The target is a MazF family transcriptional regulator from Nitrospirota, possibly a single domain of the full protein. Its site combines hydrophobic and basic side chains from loops, strands and a helical stretch. The binder is a nanobody, numbered sequentially along its chain.

Target sequence: MTSYDRGDVVLATLPFSGLTGIKQRPAVVVSAPHPSVDLLLLPPTSKLEHLQLGEFALADWKAAGLLFPSAIKRGLFTLDSARINRRFGRLTTADQEGLNRALRLWLGL

Starting nanobody: QVQLQESGGGLVQPGGSLRLSCAASGTTFSDDVLGWYRQAPGKERELVASIDDDGSTYYAESVEGRFTISRDNVKNTLYLQMNSLKPEDTAMYYCRDYVTNSWGQGTQVTVSS

Predicted structure:
């Protein structure tokens, strides 16, 4: 079983709202490692306009391994780890801090 | 087995144009996120342009307005049209299939005055 750490950027097969198909998309792991459970993921988006409460553009999307300027928007997914193609990057420390702030706000912590 | 092969590089004068191609075998590009990278001597490999599965594109600031990334899913080929070439564009150019994590072996572009 492959373990994924919080802050990892993975390529995952995600069912998107409004999509009839399944696409492989980048996603950020937000859950702690656990050998036998689904992951919690946040897919980044290249749509950088109109960021709402807690949403933020990654300060360094290239260092994270992404191919587009990207933002974290509200939209948590639970996904079976078998749907992860691979890990290909990791958020910088600064962007992980932004993620942590967003999660606390969205989850009321 | 996935293989990517770049072609179309060469020697060109400043202001000239080249069109790079990247042909894939062992996979199809149609749903993949793809990119062109370049590496000049003594420098790190850098992202030049990328294209996602719905056709959205990104360009590095140094090439925006001069380069165009495109794909032809029928021919299973990625392209980079390079116009208004400058000596600073001299580099080995690589294509990448982000989904398969595959790289080509590169094609040399040399822009000399």

Target residues W61, L67, F68 and P69 face the binder's CDR2, its CDR1 residue V33 and its framework residue L47. Target L11, Q24, R86 and F88 face CDR3, and the basic K23, R25 and K47 lie near CDR2. All structures and outcomes here are model predictions, untested by experiment.

The first mutant, Y58W in CDR2, is expected to leave the complex about as stable as in the starting design. The binder's Y58 rests against target W61, F68 and P69. Tryptophan keeps these contacts and also reaches K62, so a larger aromatic ring seems to fit without adding much. Y58 stays.

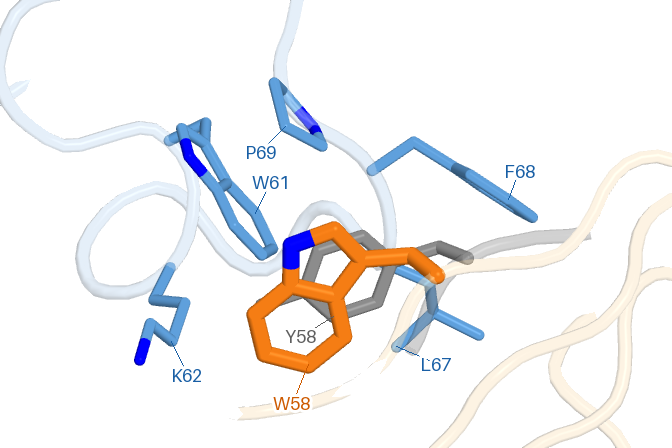
Y58W beside target W61, K62, F68 and P69, with the old side chain gray, the new one orange and target residues blue. These views use one predicted model apiece and draw its polar contacts as dashes; the text counts only contacts that most of the models share.

With S50D in CDR2 and Y98N in CDR3, the binder is predicted to bind far less avidly. S50 normally hydrogen-bonds to the backbone of target L67, while Y98 lies against target L11, L67 and F88. The mutant has no reliable placement on the target. Putting a charge or an amide against these hydrophobic surfaces could each be costly.

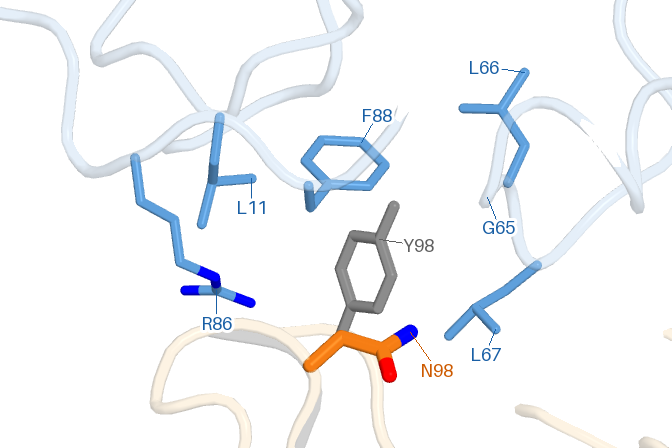
Y98N, laid onto the earlier design's pose, near target L11, L67, R86 and F88.

Predicted binding of the S50G, Y58L mutant is severely impaired, and no dependable complex emerges. Glycine removes the hydroxyl that bonds to target L67, and leucine replaces the flat ring beside target W61 and F68. Either loss could be responsible.

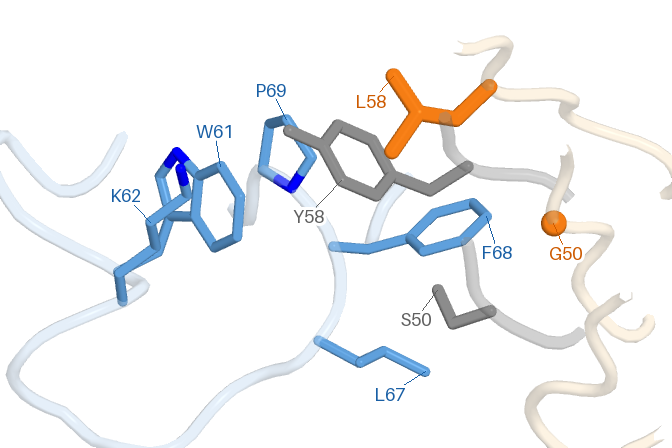
Y58L and S50G with target W61, L67, F68 and P69.

For D52I in CDR2, computed affinity falls far below the best design so far. The aspartate touches target F68, which might seem to invite a hydrophobic replacement, yet the mutant's position becomes uncertain. Branched isoleucine may fit the loop poorly, or the negative charge may matter near target R25.

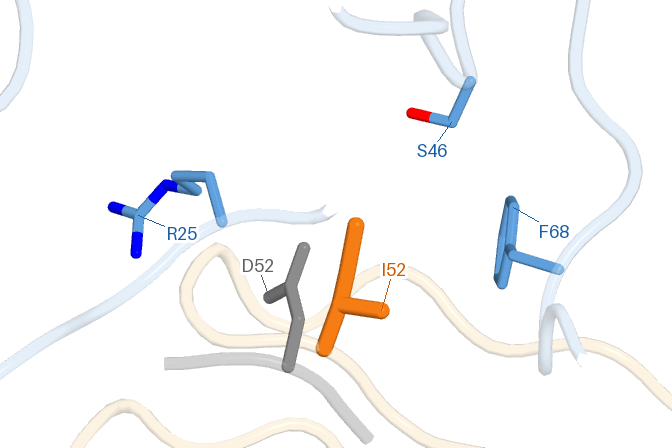
D52I near target R25, S46 and F68.

The CDR3 mutant Y98F, N101V is predicted to bind about as well as the best design so far. F98 loses tyrosine's hydrogen bond to the backbone of target G65 and the L11 contact, but keeps L67 and F88 and gains P26 and L66. V101 only grazes target R86, which N101 lay against. Meanwhile, binder S50 and D52 leave target F68, and D52 bonds to S46 and K47. The changes appear to balance, and neither swap is kept.

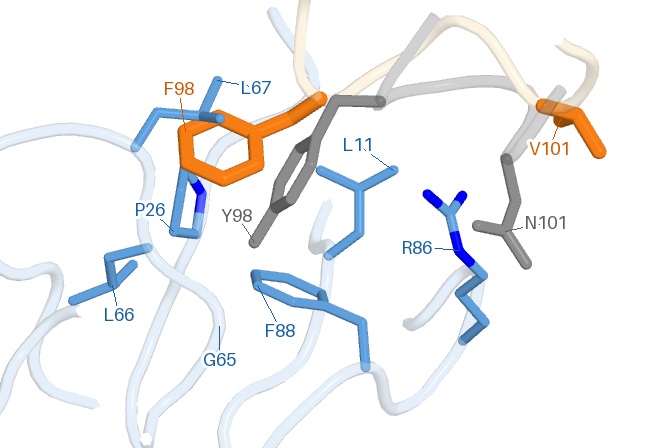
Y98F and N101V with target L11, P26, L66, L67, R86 and F88.

S50F is expected to weaken the complex greatly. The small serine sits against target L67 and F68, and with phenylalanine there the binder finds no convincing fit. The ring is probably too large for the space, and it cannot make the hydrogen bond to L67.

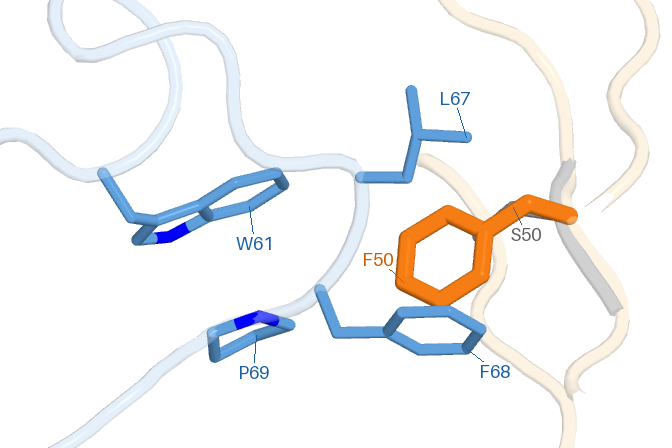
S50F, laid onto the earlier design's pose, beside target W61, L67, F68 and P69.

With Y58M, predicted binding is much weaker and the docking is unreliable. Methionine is hydrophobic, but its flexible chain may be a poor substitute for a broad ring against target W61, F68 and P69.

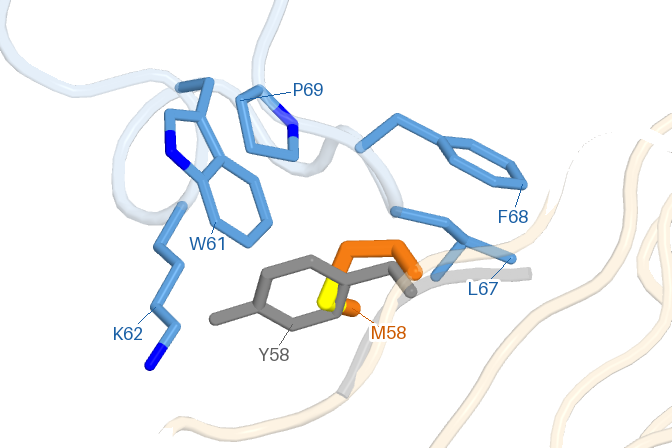
Y58M beside target W61, F68 and P69.

Modelled binding of the CDR2 mutant S50L, T57I is badly impaired, with no trustworthy arrangement on the target. T57 only brushes target F68, whereas S50 is closely engaged with L67. Crowding and a lost hydrogen bond at 50 are plausible causes, although T57I could contribute.

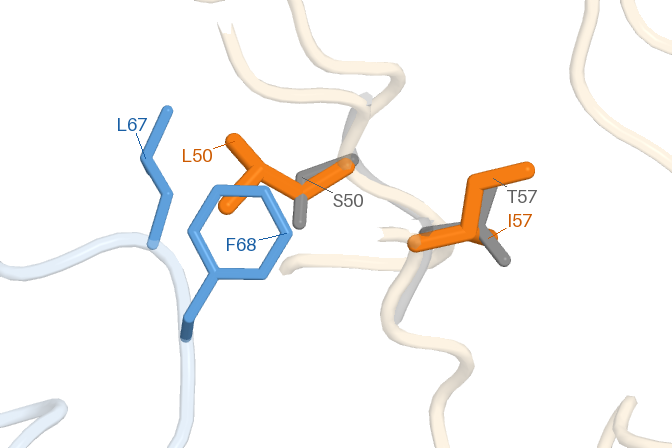
S50L and T57I, laid onto the earlier design's pose, near target L67 and F68.

D53N with Y58Q brings a steep decline in predicted affinity. Asparagine lacks the charge behind D53's salt bridges to target K23 and R25, and glutamine puts a polar group where the ring met target W61 and F68. The complex is too uncertain to show which matters more.

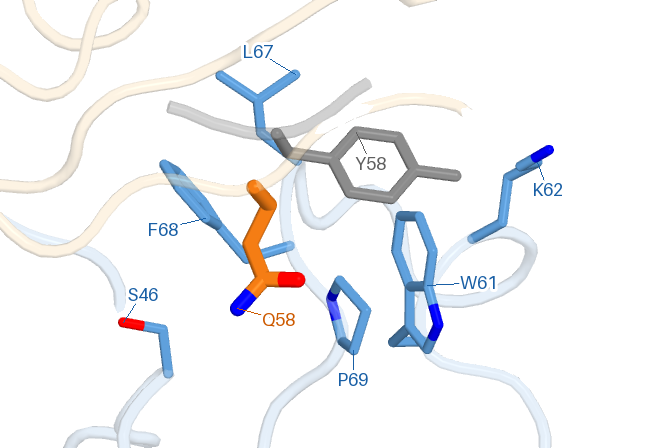
Y58Q near target W61, K62, F68 and P69.

The D53L mutant is predicted to bind less well than the best design so far. Leucine still touches target K23, but the salt bridges to K23 and R25 are gone. A new contact between binder D31 and K23 apparently does not make up for them.

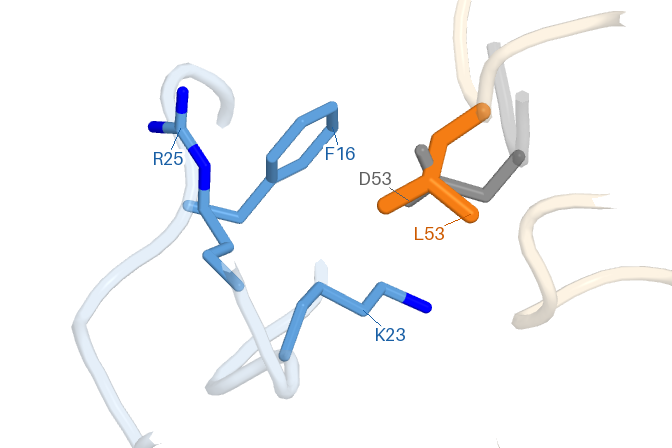
D53L with target F16, K23 and R25.

V33T together with Y58M is expected to weaken the complex. T33 keeps target L67 but loses F68, and M58 keeps W61 and F68 but loses P69. In CDR3, Y98 slips off target L11 and V99 loses its backbone hydrogen bond to R86. The decline is milder than with Y58M alone, which these contacts do not explain.

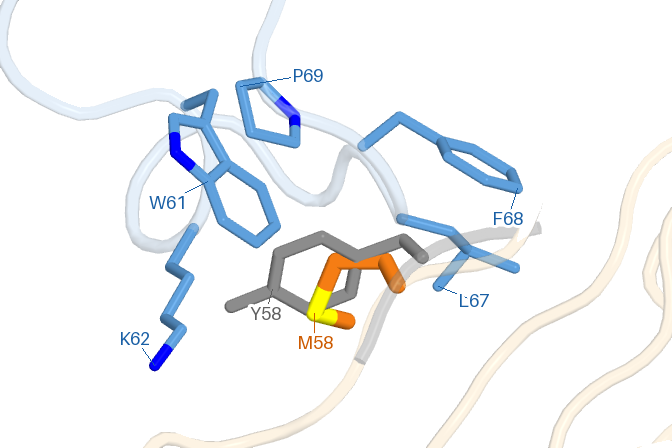
Y58M near target W61, F68 and P69.

With Y98S, the binder is predicted to bind less avidly. Serine retains the contact with target L67 and the backbone hydrogen bond to R86, but no longer reaches L11, F88 or G65. A small polar side chain probably covers too little of this hydrophobic patch.

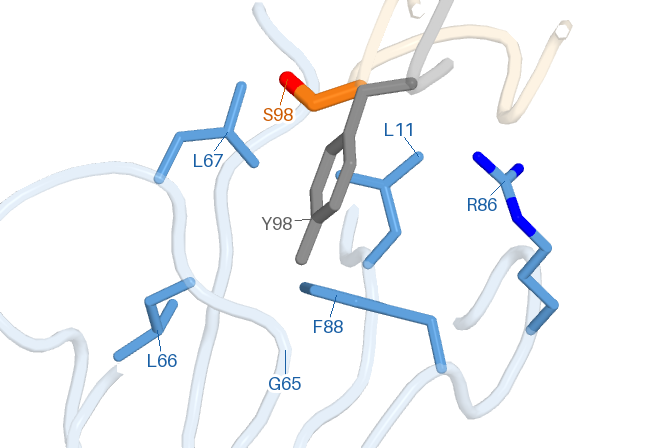
Y98S with target L11, G65, L67, R86 and F88.

Predicted binding of Y58D is heavily impaired, and the binder has no well-defined position. Aspartate removes the ring and brings a charge toward target W61, F68 and P69, a surface that likely offers little to replace the water around a carboxylate.

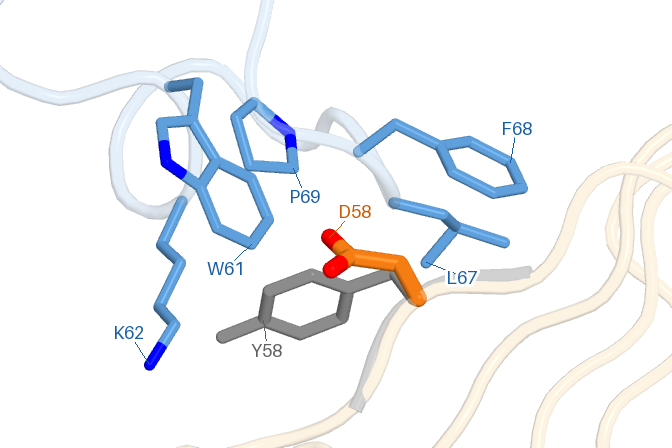
Y58D, laid onto the earlier design's pose, beside target W61, F68 and P69.

For the CDR2 pair D54Q and T57W, computed affinity drops sharply and no credible complex forms. D54 has no steady target contact and T57 merely skims target F68, so the old contacts explain little. Tryptophan's bulk or the loss of charge near target K47 might be involved.

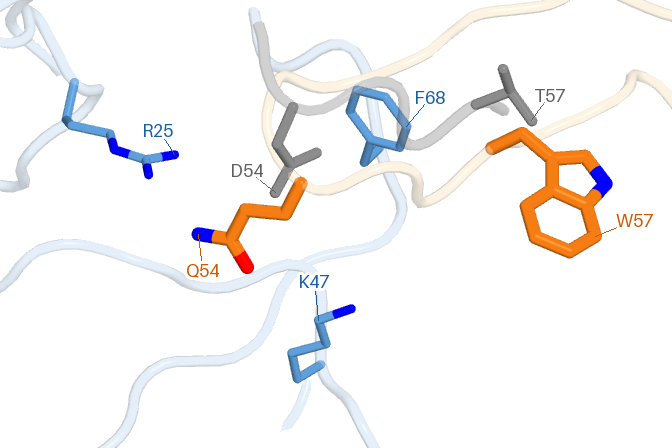
D54Q and T57W near target R25, K47 and F68.

The D53Y, Y98A mutant is predicted to bind better than the best design so far. Y53 gives up the salt bridges and lies against target F16 and R25, where a ring can offer broad contact and possibly a cation–π interaction. A98 keeps target L67, F88 and the backbone bond to R86, but loses L11 and G65, and binder V99 loses its own bond to R86. The new contacts point toward Y53, though neither swap is tested alone. Both are carried forward.

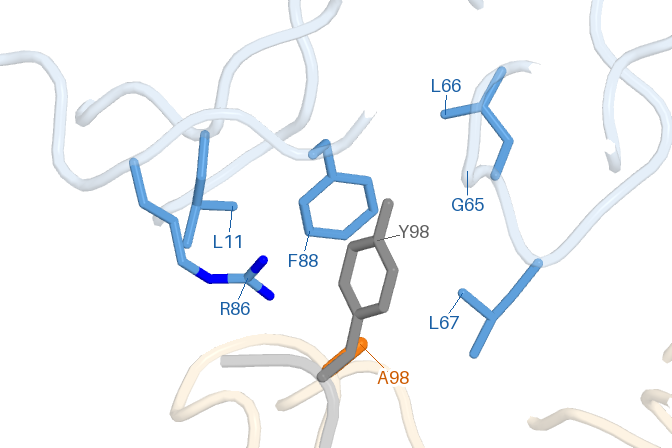
Y98A with target L11, G65, L67, R86 and F88.

S30K in CDR1 with G55D in CDR2 is expected to strengthen the complex further. Neither position touches the target steadily, before or after, so direct contacts do not account for the gain. Loop shape or longer-range electrostatics could play a part. Both swaps join the best design so far.

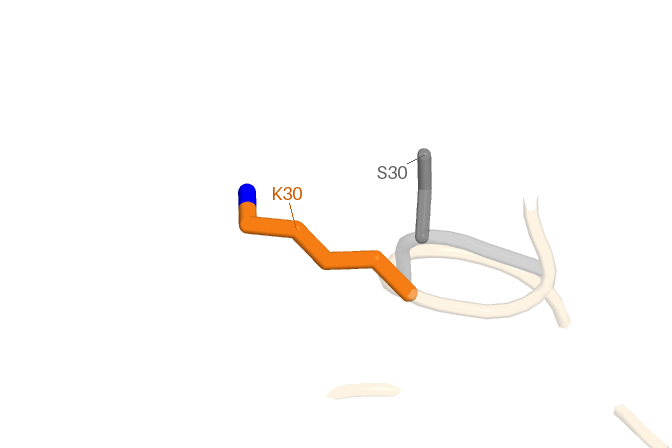
S30K, with no target residue close enough to be drawn.

With L34F in CDR1, the binder is expected to bind much as before. Leucine and phenylalanine alike make only glancing contact with target L67, so the ring adds little to the interface. Binder A98 loses its contact with target F88 without an evident cost. L34 stays.

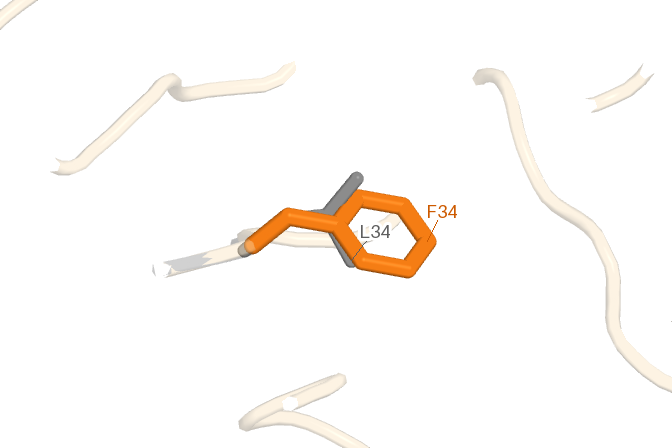
L34F, with no target residue near enough to be shown.

Predicted binding of the A98F mutant is improved, and the swap is kept. Phenylalanine preserves the contacts with target L67 and F88 and the backbone bond to R86, while reaching L11 again. This single swap suggests that filling the hydrophobic patch helps, even without tyrosine's hydrogen bond to G65.

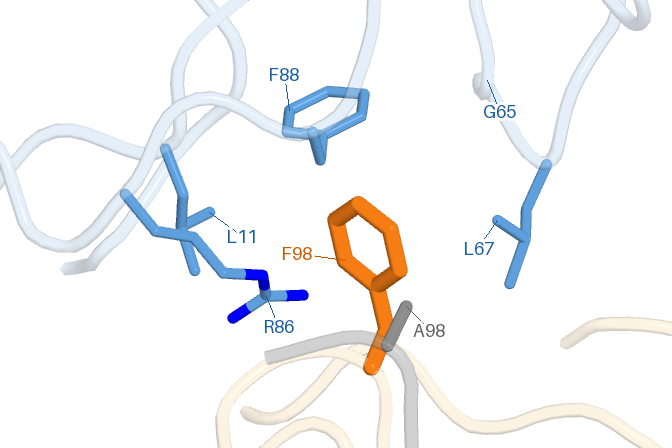
A98F with target L11, G65, L67, R86 and F88.

The best design overall carries S30K, D53Y, G55D and Y98F relative to the start. It is predicted to bind far better than the starting nanobody, with a confidently modelled interface.

Final nanobody: QVQLQESGGGLVQPGGSLRLSCAASGTTFKDDVLGWYRQAPGKERELVASIDYDDSTYYAESVEGRFTISRDNVKNTLYLQMNSLKPEDTAMYYCRDFVTNSWGQGTQVTVSS

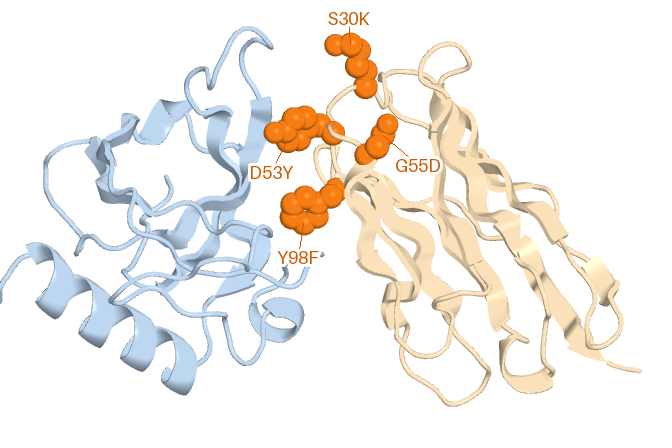
The whole final complex, with the target pale blue, the binder pale orange and the side chains that differ from the start as orange spheres.

The predictions favor a binder that covers the target's hydrophobic surface with aromatic rings. Binder position 58 suits tyrosine or tryptophan against target W61, F68 and P69, and every mutant with a non-aromatic residue there fares worse. Position 98 suits phenylalanine or tyrosine against target L11, L67 and F88, with its backbone bonded to R86. Alanine appears there in an improved mutant, but phenylalanine does better. Between these rings, the small S50 hydrogen-bonds to target L67, supported by the binder's hydrophobic V33 and L47.

On the target's basic side, the predictions favor a ring among acids. In the final model, binder Y53 lies against target K23 and R25, while binder D31, D52 and D54 form salt bridges with K23, R25 and K47, respectively. The models argue against bulk at 50, small polar residues at 98, isoleucine at 52 and leucine at 53. Swaps at 54 and 57 also call for caution, although they are only tested in combination.